A binder for this site on a Thalassomonas type III secretion system chaperone faced a mixed chemical problem: hydrophobic and aromatic side chains on the target's strands lay alongside charged helices and loops. Covering such a surface means shielding nonpolar groups from water without stranding charges. The binding effects and structures described here were computed, not measured.

Target sequence: MSYENHQLQHWLNELGTEFDTQFTLTNEGSCMLQAGKKTSFALFADELNEGYSISCHLLDLPDQEREQLLSHALSLNMYQLETKGAAIALDETVGALFLCFTETFDKREYQDFKNILDNFIDKAEQLKKELKSNVNKAVGNIEDDGNAMLGMLRL

Starting 69-residue minibinder: GDEDEEDKEELIREATKLAELVARRTGLDPSERAARVALVAALAFAEGDFEDDEDEDEDGERRIIALNQ

The two are predicted to dock like this:
Amino acid sequence: MSYENHQLQHWLNELGTEFDTQFTLTNEGSCMLQAGKKTSFALFADELNEGYSISCHLLDLPDQEREQLLSHALSLNMYQLETKGAAIALDETVGALFLCFTETFDKREYQDFKNILDNFIDKAEQLKKELKSNVNKAVGNIEDDGNAMLGMLRL
Amino acid sequence: GDEDEEDKEELIREATKLAELVARRTGLDPSERAARVALVAALAFAEGDFEDDEDEDEDGERRIIALNQ
């Protein structure tokens, strides 16, 4: 199979030994995982980048106030420079925002992969809370945060 | 409580949306995609409901499990 599938499977094997379980790529080169009973994410072998990518659901597009949400997400992309290789992305067909990350295997070892995965999950959980909080305020939850819409973009 | 049920429903919904993305990115046809998404949703439901020992993982490393194995 592809070199990228083989390399990613090798790191998934190492990850599996930490959790006394087995993580296996599909024939298509993907693996879906769940962390902490809170966060589902997917790993993909990525031949074009000679590496792998990670995707995680952040938030379903709401029925209303989509423009405010998408503007906020774009602002987070602009101001989150330390997330090199990461982006908040819209999948219109699925109807949701996702956190996406891409990295090469070159000069990386398992410990780098594990650190990246932990940081990605932490960032995804942070972003979920920020985006969800804004949707709740935008839908008209006046009780707690009625005037926080624009003043909270800088997070 | 209400928050626990909402969290579980959201977890399943999130896993389902992710499964849709994975199935499309990997080129599955519509019937195979629907089956894969249903499997992921069922696994997320089963894993999230009854095997909760909240105190053991509070300070330690987060547990990681497979959703489509």

The minibinder presented two helices and a short strand near its C-terminus. Each mutant was compared with the working design, the best up to that point. Changed residues belong to the binder, and their contact partners to the target.

## Mutant 1: R25P, D52N

Arg25, in the first helix, lay against target Phe44 and hydrogen-bonded to Ser53; Asp52, in the second, grazed Lys37. The variant was predicted to bind worse. Neither replacement held a contact, and proline, lacking a backbone NH, may have disturbed the helix.

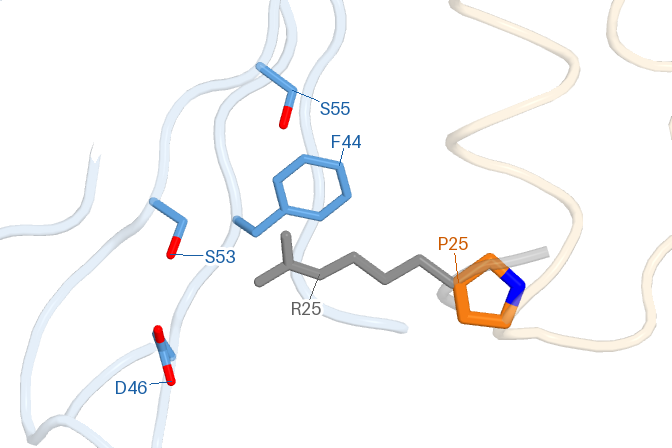
R25P near target Phe44 and Ser53, with the old side chain gray, the new orange and target residues blue, as in all close-ups. Only one of the repeated predictions is pictured each time, with dashes for its possible hydrogen bonds; the text counts only contacts that most of the models share.

## Mutant 2: L21M, R25F

Leu21, in the first helix, touched target Phe44 and Phe98, while Arg25 met Phe44 and Ser53. This mutant roughly matched the working design in predicted binding. Met21 retained Phe98 and Phe25 retained Phe44, suggesting that the Ser53 hydrogen bond was dispensable.

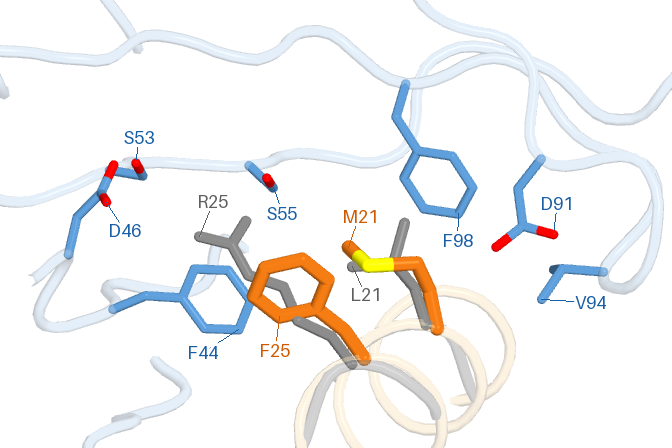
L21M and R25F near target Phe44, Ser53 and Phe98.

## Mutant 3: E10R, A15V

In the first helix, Glu10 paired with target Lys132, and Ala15 brushed Met32 and Ser40. Predicted affinity turned out far lower, and the binder could not be placed reliably. Repulsion from Lys132 or crowding by valine could have been responsible.

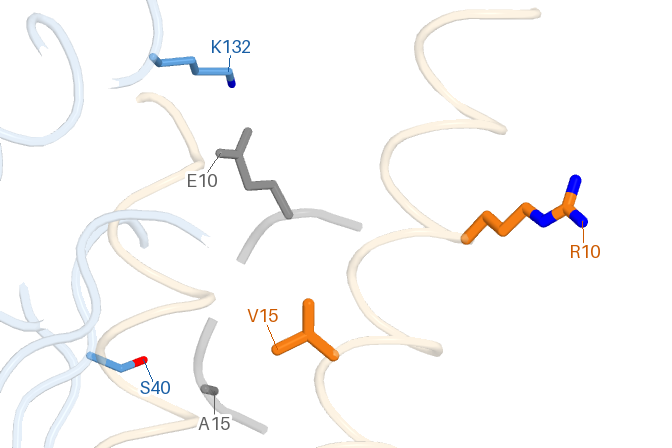
A15V and E10R, overlaid on the earlier pose, with target Ser40 and Lys132.

## Mutant 4: A15Y, R62M, A66Y, Q69N

Ala15 made only glancing contacts. Loop residue Arg62 touched target Ala35 and Ile121 and paired with Asp122; strand residue Ala66 met Phe23, and terminal Gln69 bonded to Thr24. In the model, these changes probably impaired recognition. Both tyrosines gained hydrogen bonds, but perhaps too little to offset losing the Asp122 and Thr24 interactions.

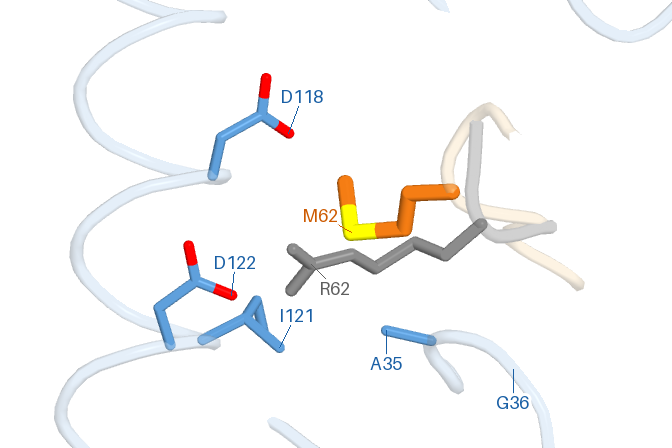
R62M near target Ala35, Ile121 and Asp122.

## Mutant 5: D7A, A66L

Asp7, in the first helix, had no lasting partner, and Ala66 rested on target Phe23. The variant was expected to bind about equally. Leu66 also reached Leu33, so the site apparently accepted extra bulk without rewarding it.

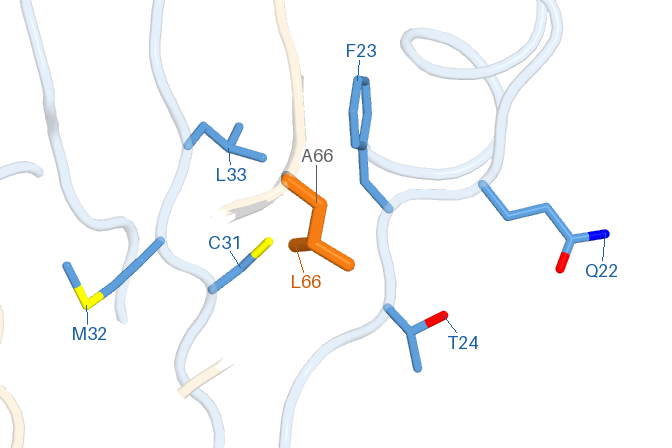
A66L near target Phe23 and Leu33.

## Mutant 6: E10Y, D53S

Glu10 formed a salt bridge with target Lys132, and second-helix Asp53 skimmed Lys37. Modelled binding was on a par with the working design. Tyr10 only grazed Lys132, while Ser53 hydrogen-bonded to Lys37; the bridge was either dispensable or compensated.

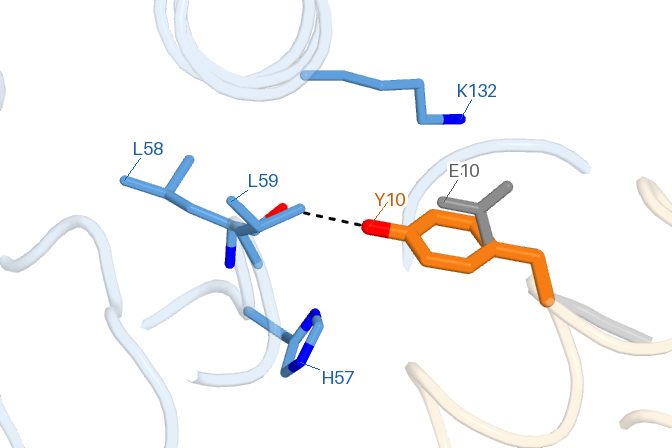
E10Y near target His57, Leu58 and Lys132.

## Mutant 7: I65K, Q69E

Strand residue Ile65 met target Gln34 through both backbone and side chain, and Gln69 bonded to Thr24. Computed affinity was essentially unchanged. Glu69 let go, but Lys65 kept the backbone hydrogen bond, probably this position's main contribution.

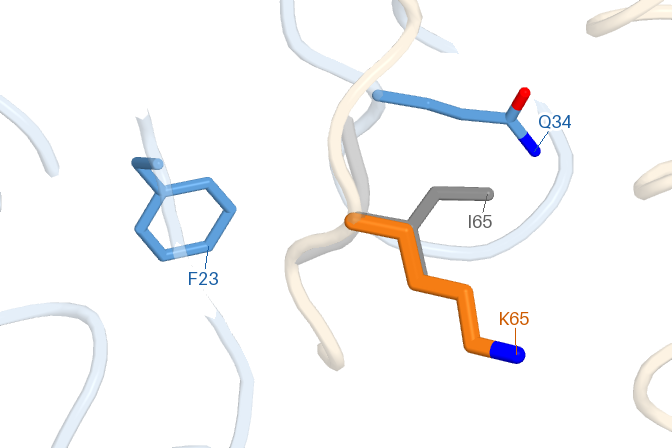
I65K near target Phe23 and Gln34.

## Mutant 8: E47S, I64L

Glu47, in the second helix, grazed target Gln34; strand residue Ile64 sat among Phe19, Phe23, Leu33 and Ala35. The model indicated enhanced recognition, and both changes were carried forward. Ser47 hydrogen-bonded to Gln34, Leu64 exchanged Leu33 for Leu15 and Phe41, and binder Arg62 gained a bridge to Asp118. Leucine, branching farther from the backbone, may have filled the pocket better, though neither change was tested alone.

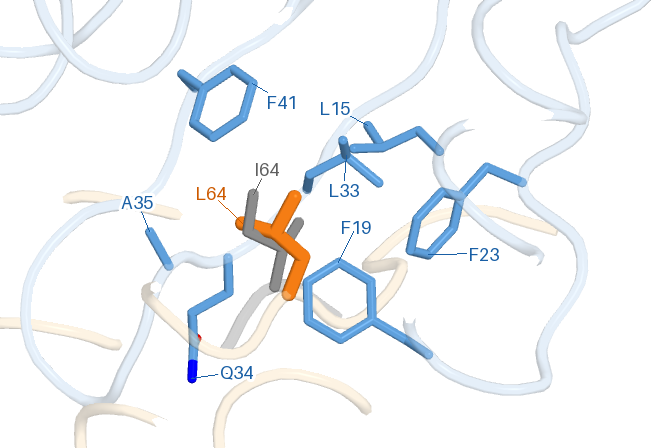
I64L among target Leu15, Phe19, Phe23 and Phe41.

## Mutant 9: A19D, R24A, R62Y, L67A

In the first helix, Ala19 touched target Met32, and Arg24 paired with Asp91. Arg62 bridged Asp118 and Asp122, and Leu67, beyond the strand, covered Met32 through Gln34. The variant was predicted to bind far worse. Those salt bridges vanished, Ala67 reached only Met32, and Asp19 placed a charge against that methionine, all plausible costs.

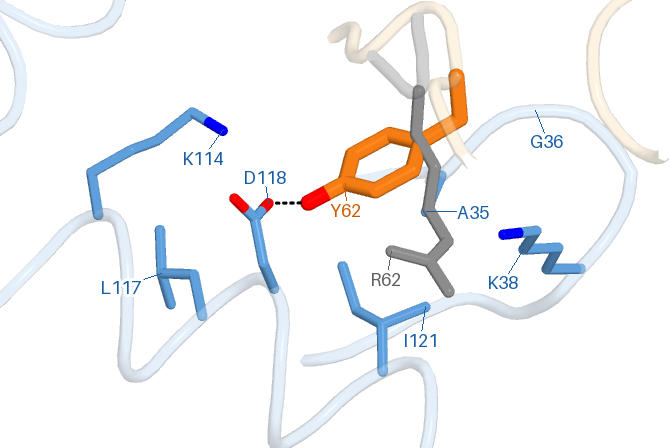
R62Y near target Ala35, Asp118 and Ile121.

## Mutant 10: E14R, E20D, G48A, R63L

First-helix Glu14 touched target His57 and paired with Lys128. Glu20 and Gly48 skimmed Val94 and Lys37, respectively, and the Arg63 backbone bonded to Gly36. This mutant fell far short of the working design in predicted binding, without a trustworthy pose. Charge reversal beside Lys128 was one possible cause.

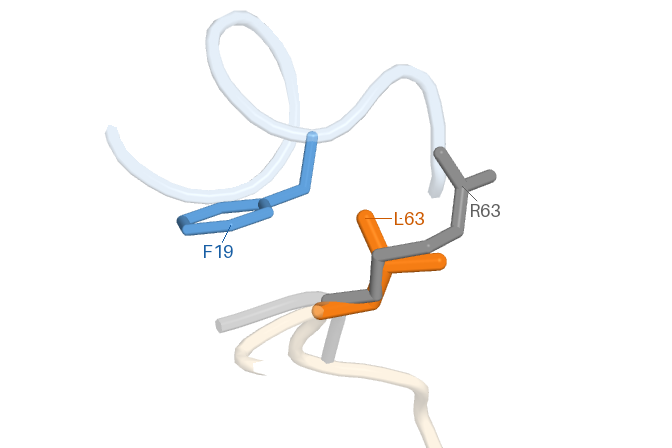
R63L near target Phe19.

## Mutant 11: R13Y, E14H, E61V, R62H

Arg13 brushed target Asp60. Glu14 paired with Lys128, loop residue Glu61 with Lys114, and Arg62 with Asp118 and Asp122. Predicted affinity dropped sharply, and no dependable complex emerged. Removing several complementary charges at once offered a likely explanation.

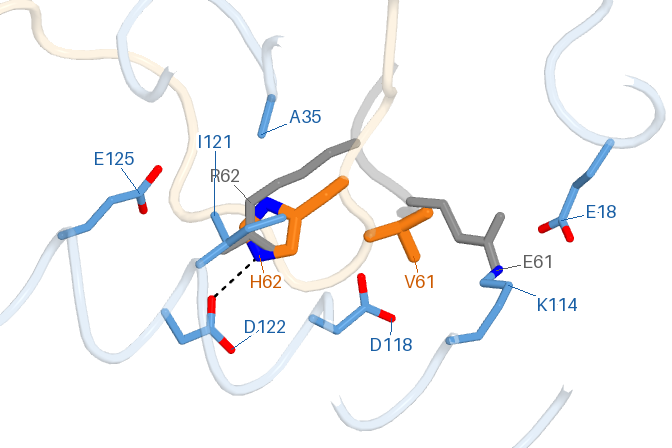
R62H and E61V near target Lys114, Asp118 and Asp122.

## Mutant 12: L18T, A66L

Leu18, midway along the first helix, lay across target Met32, Ser40, Phe41, Ala42, Ser55 and Phe98; Ala66 touched Phe23. In the model, recognition probably remained intact. Thr18 kept only Met32, Leu66 shifted to Leu33, and binder Asp7 paired with Lys38. The contacts did not readily explain this tolerance.

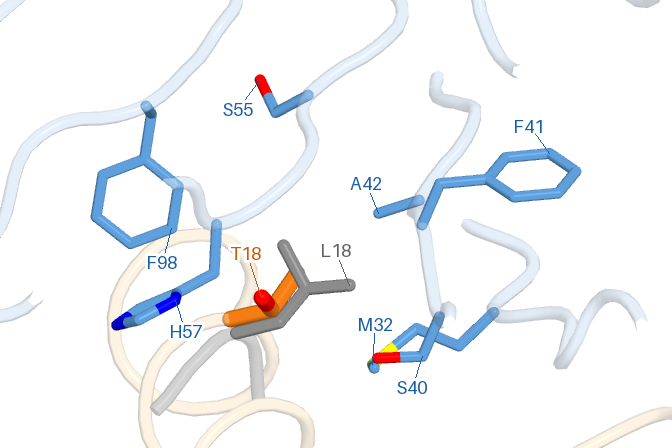
L18T near target Met32, Ala42 and Phe98.

## Mutant 13: E14D, A15N, L21I, D53K

Glu14 paired with target Lys128 and Leu21 touched Phe98, whereas Ala15 and Asp53 made marginal contacts. The variant was expected to bind worse. Asn15 bonded to Ser40 and Ile21 added Asp91 and Val94, but the shorter Asp14 lost Lys128 and approached Asp60, possibly an unfavorable exchange.

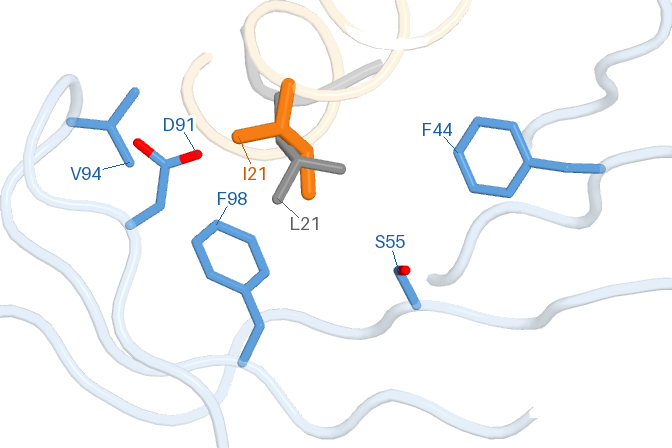
L21I near target Asp91, Val94 and Phe98.

## Mutant 14: R25K, E61R

Arg25 engaged target Phe44 and Ser53; Glu61 paired with Lys114 but lay near Glu18. This mutant approximately equalled the working design in modelled binding. Lys25 preserved the Phe44 contact, and Arg61 had no partner, perhaps shedding attraction and repulsion together.

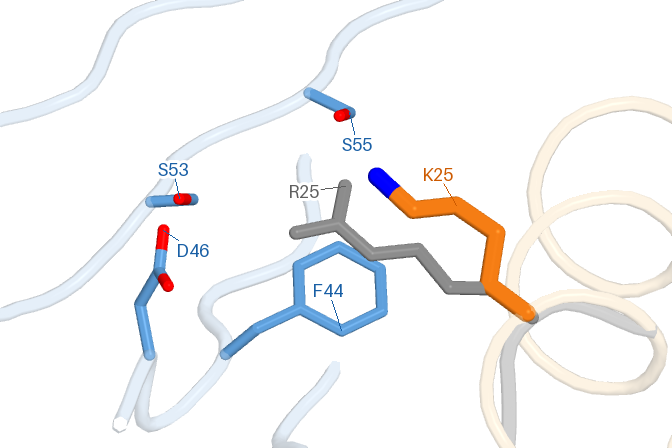
R25K near target Phe44 and Ser53.

## Mutant 15: L11H, R36Q

First-helix Leu11 rested on target Gln34, Lys37 and Lys38, and second-helix Arg36 paired with Glu28. Computed affinity stayed about the same. Gln36 lost the bridge, while His11 hydrogen-bonded to Gln34 and the Lys38 backbone, which seemed to suit this polar edge.

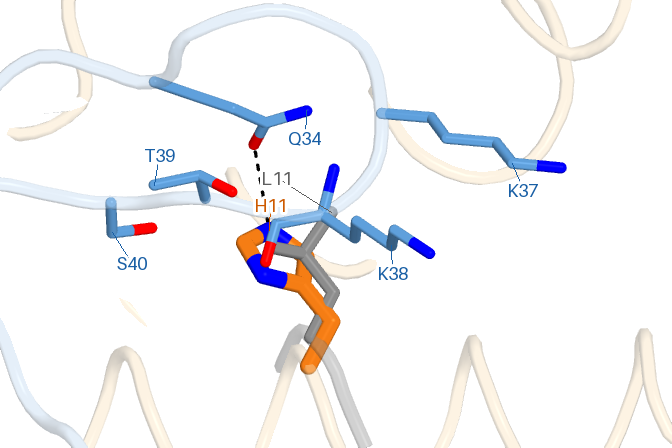
L11H near target Gln34, Lys37 and Lys38.

## Mutant 16: L21M, R36F, G48M, E51L

Leu21 touched target Phe98. Along the second helix, Arg36 paired with Glu28, Gly48 grazed Lys37, and Glu51 lay against it. The model pointed to improved recognition, and all four changes entered the working design. Met21 spanned Phe44 and Phe98, Phe36 reached Met32, Met48 brushed Gln34, and Leu51 covered Gly36 and Lys37, although Ser47 lost its hydrogen bond. Broader nonpolar burial probably helped, but no single change could be credited.

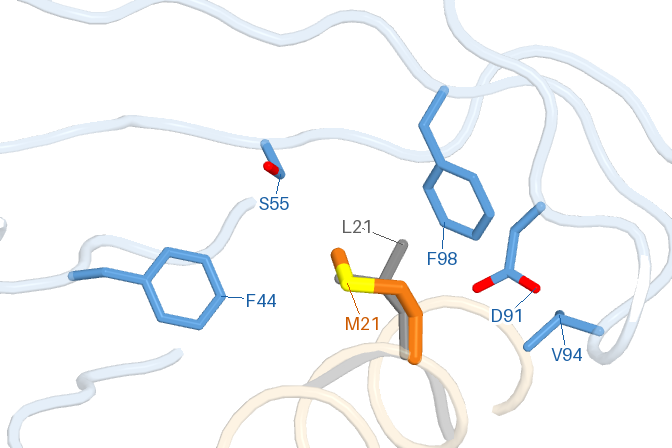
L21M near target Phe44 and Phe98.

## Mutant 17: L11I, D49E

Leu11 contacted target Gln34 and Lys37 through Thr39; second-helix Asp49 had no partner. The variant was predicted to bind comparably. Ile11 kept only Lys37, and Glu49 remained free, but binder Met48 settled against Gln34 and Lys37, perhaps compensating.

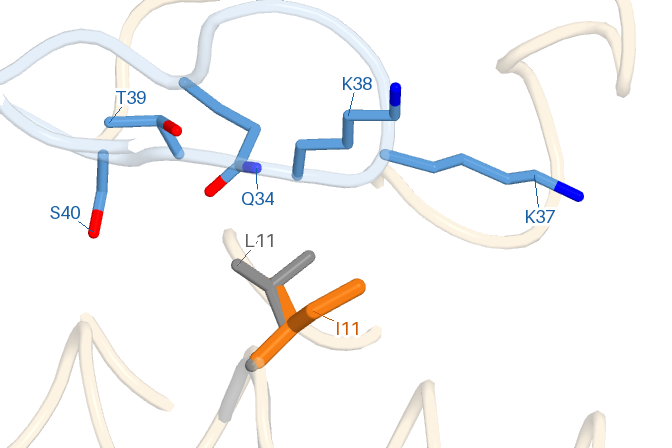
L11I near target Gln34, Lys37 and Lys38.

## Mutant 18: E10N, M21Q

Glu10 paired with target Lys132, and Met21 lay against Phe44 and Phe98. This mutant greatly underperformed the working design in predicted binding. The pose shifted, and neither amide held a contact. Since mutant 6 had tolerated losing the Lys132 bridge, polarity beside the aromatic rings was the likelier cause.

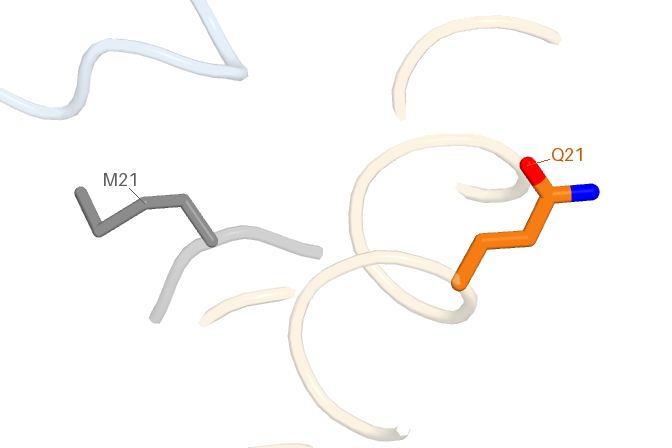
M21Q, with the previous binder overlaid on the mutant's pose.

## Mutant 19: L18R, E56N

Leu18 covered the target strands around Met32, Ala42 and Phe98, while loop residue Glu56 had no partner. Predicted affinity was far lower, with no credible pose. A site that had accepted small, neutral threonine probably could not bury a long, charged arginine.

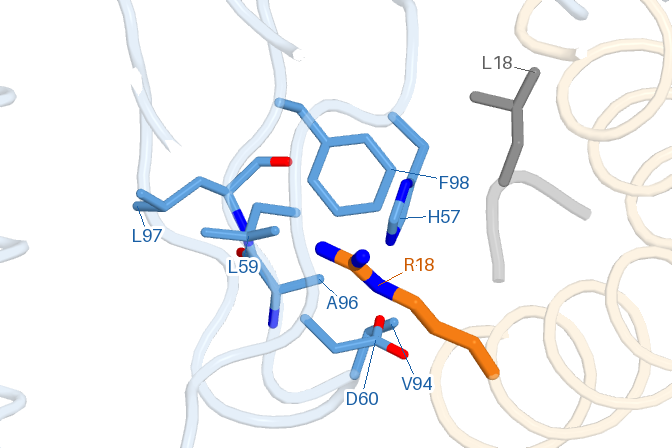
L18R, overlaid on the earlier pose, near target His57, Val94 and Phe98.

## What the predictions favored

The best design overall was mutant 16, which carried L21M, R36F, E47S, G48M, E51L and I64L and was predicted to bind better than the starting design, in a confidently modelled complex.

Final sequence: GDEDEEDKEELIREATKLAEMVARRTGLDPSERAAFVALVAALAFASMDFLDDEDEDEDGERRLIALNQ

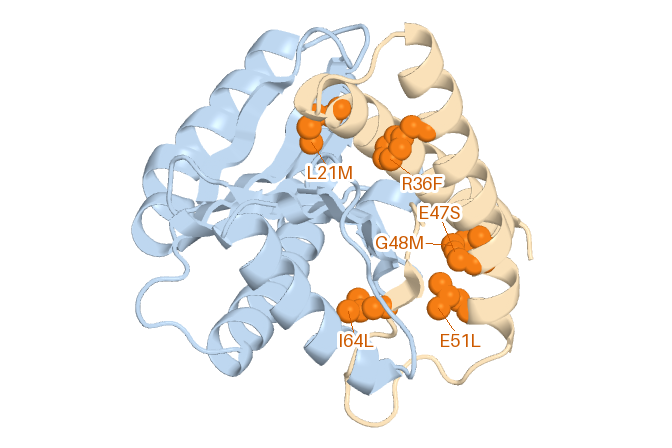
The final complex, with the target pale blue, the binder pale orange and side chains differing from the start as orange spheres.

The predictions favored nonpolar coverage of target Met32, Phe44 and Phe98 by binder positions 18, 21, 22 and 36, with leucine or methionine at 21 and leucine, or at least a small neutral residue, at 18. Leu64 occupied the pocket around target Phe19 and Phe23, while backbone hydrogen bonds from binder positions 63, 65 and 67 secured the strand, and Leu51 covered target Lys37. Around this core, the favored designs kept Glu14 opposite target Lys128 and Arg62 opposite Asp118, Asp122 and Glu125. Binder positions 11, 25 and 66 accepted varied side chains.

The changes to avoid, all inferred from combined substitutions, were charge at binder positions 18 or 19, a polar residue at 21, proline at 25, enlargement of Ala15, a positive charge at 10, and replacement of Glu14 or Arg62.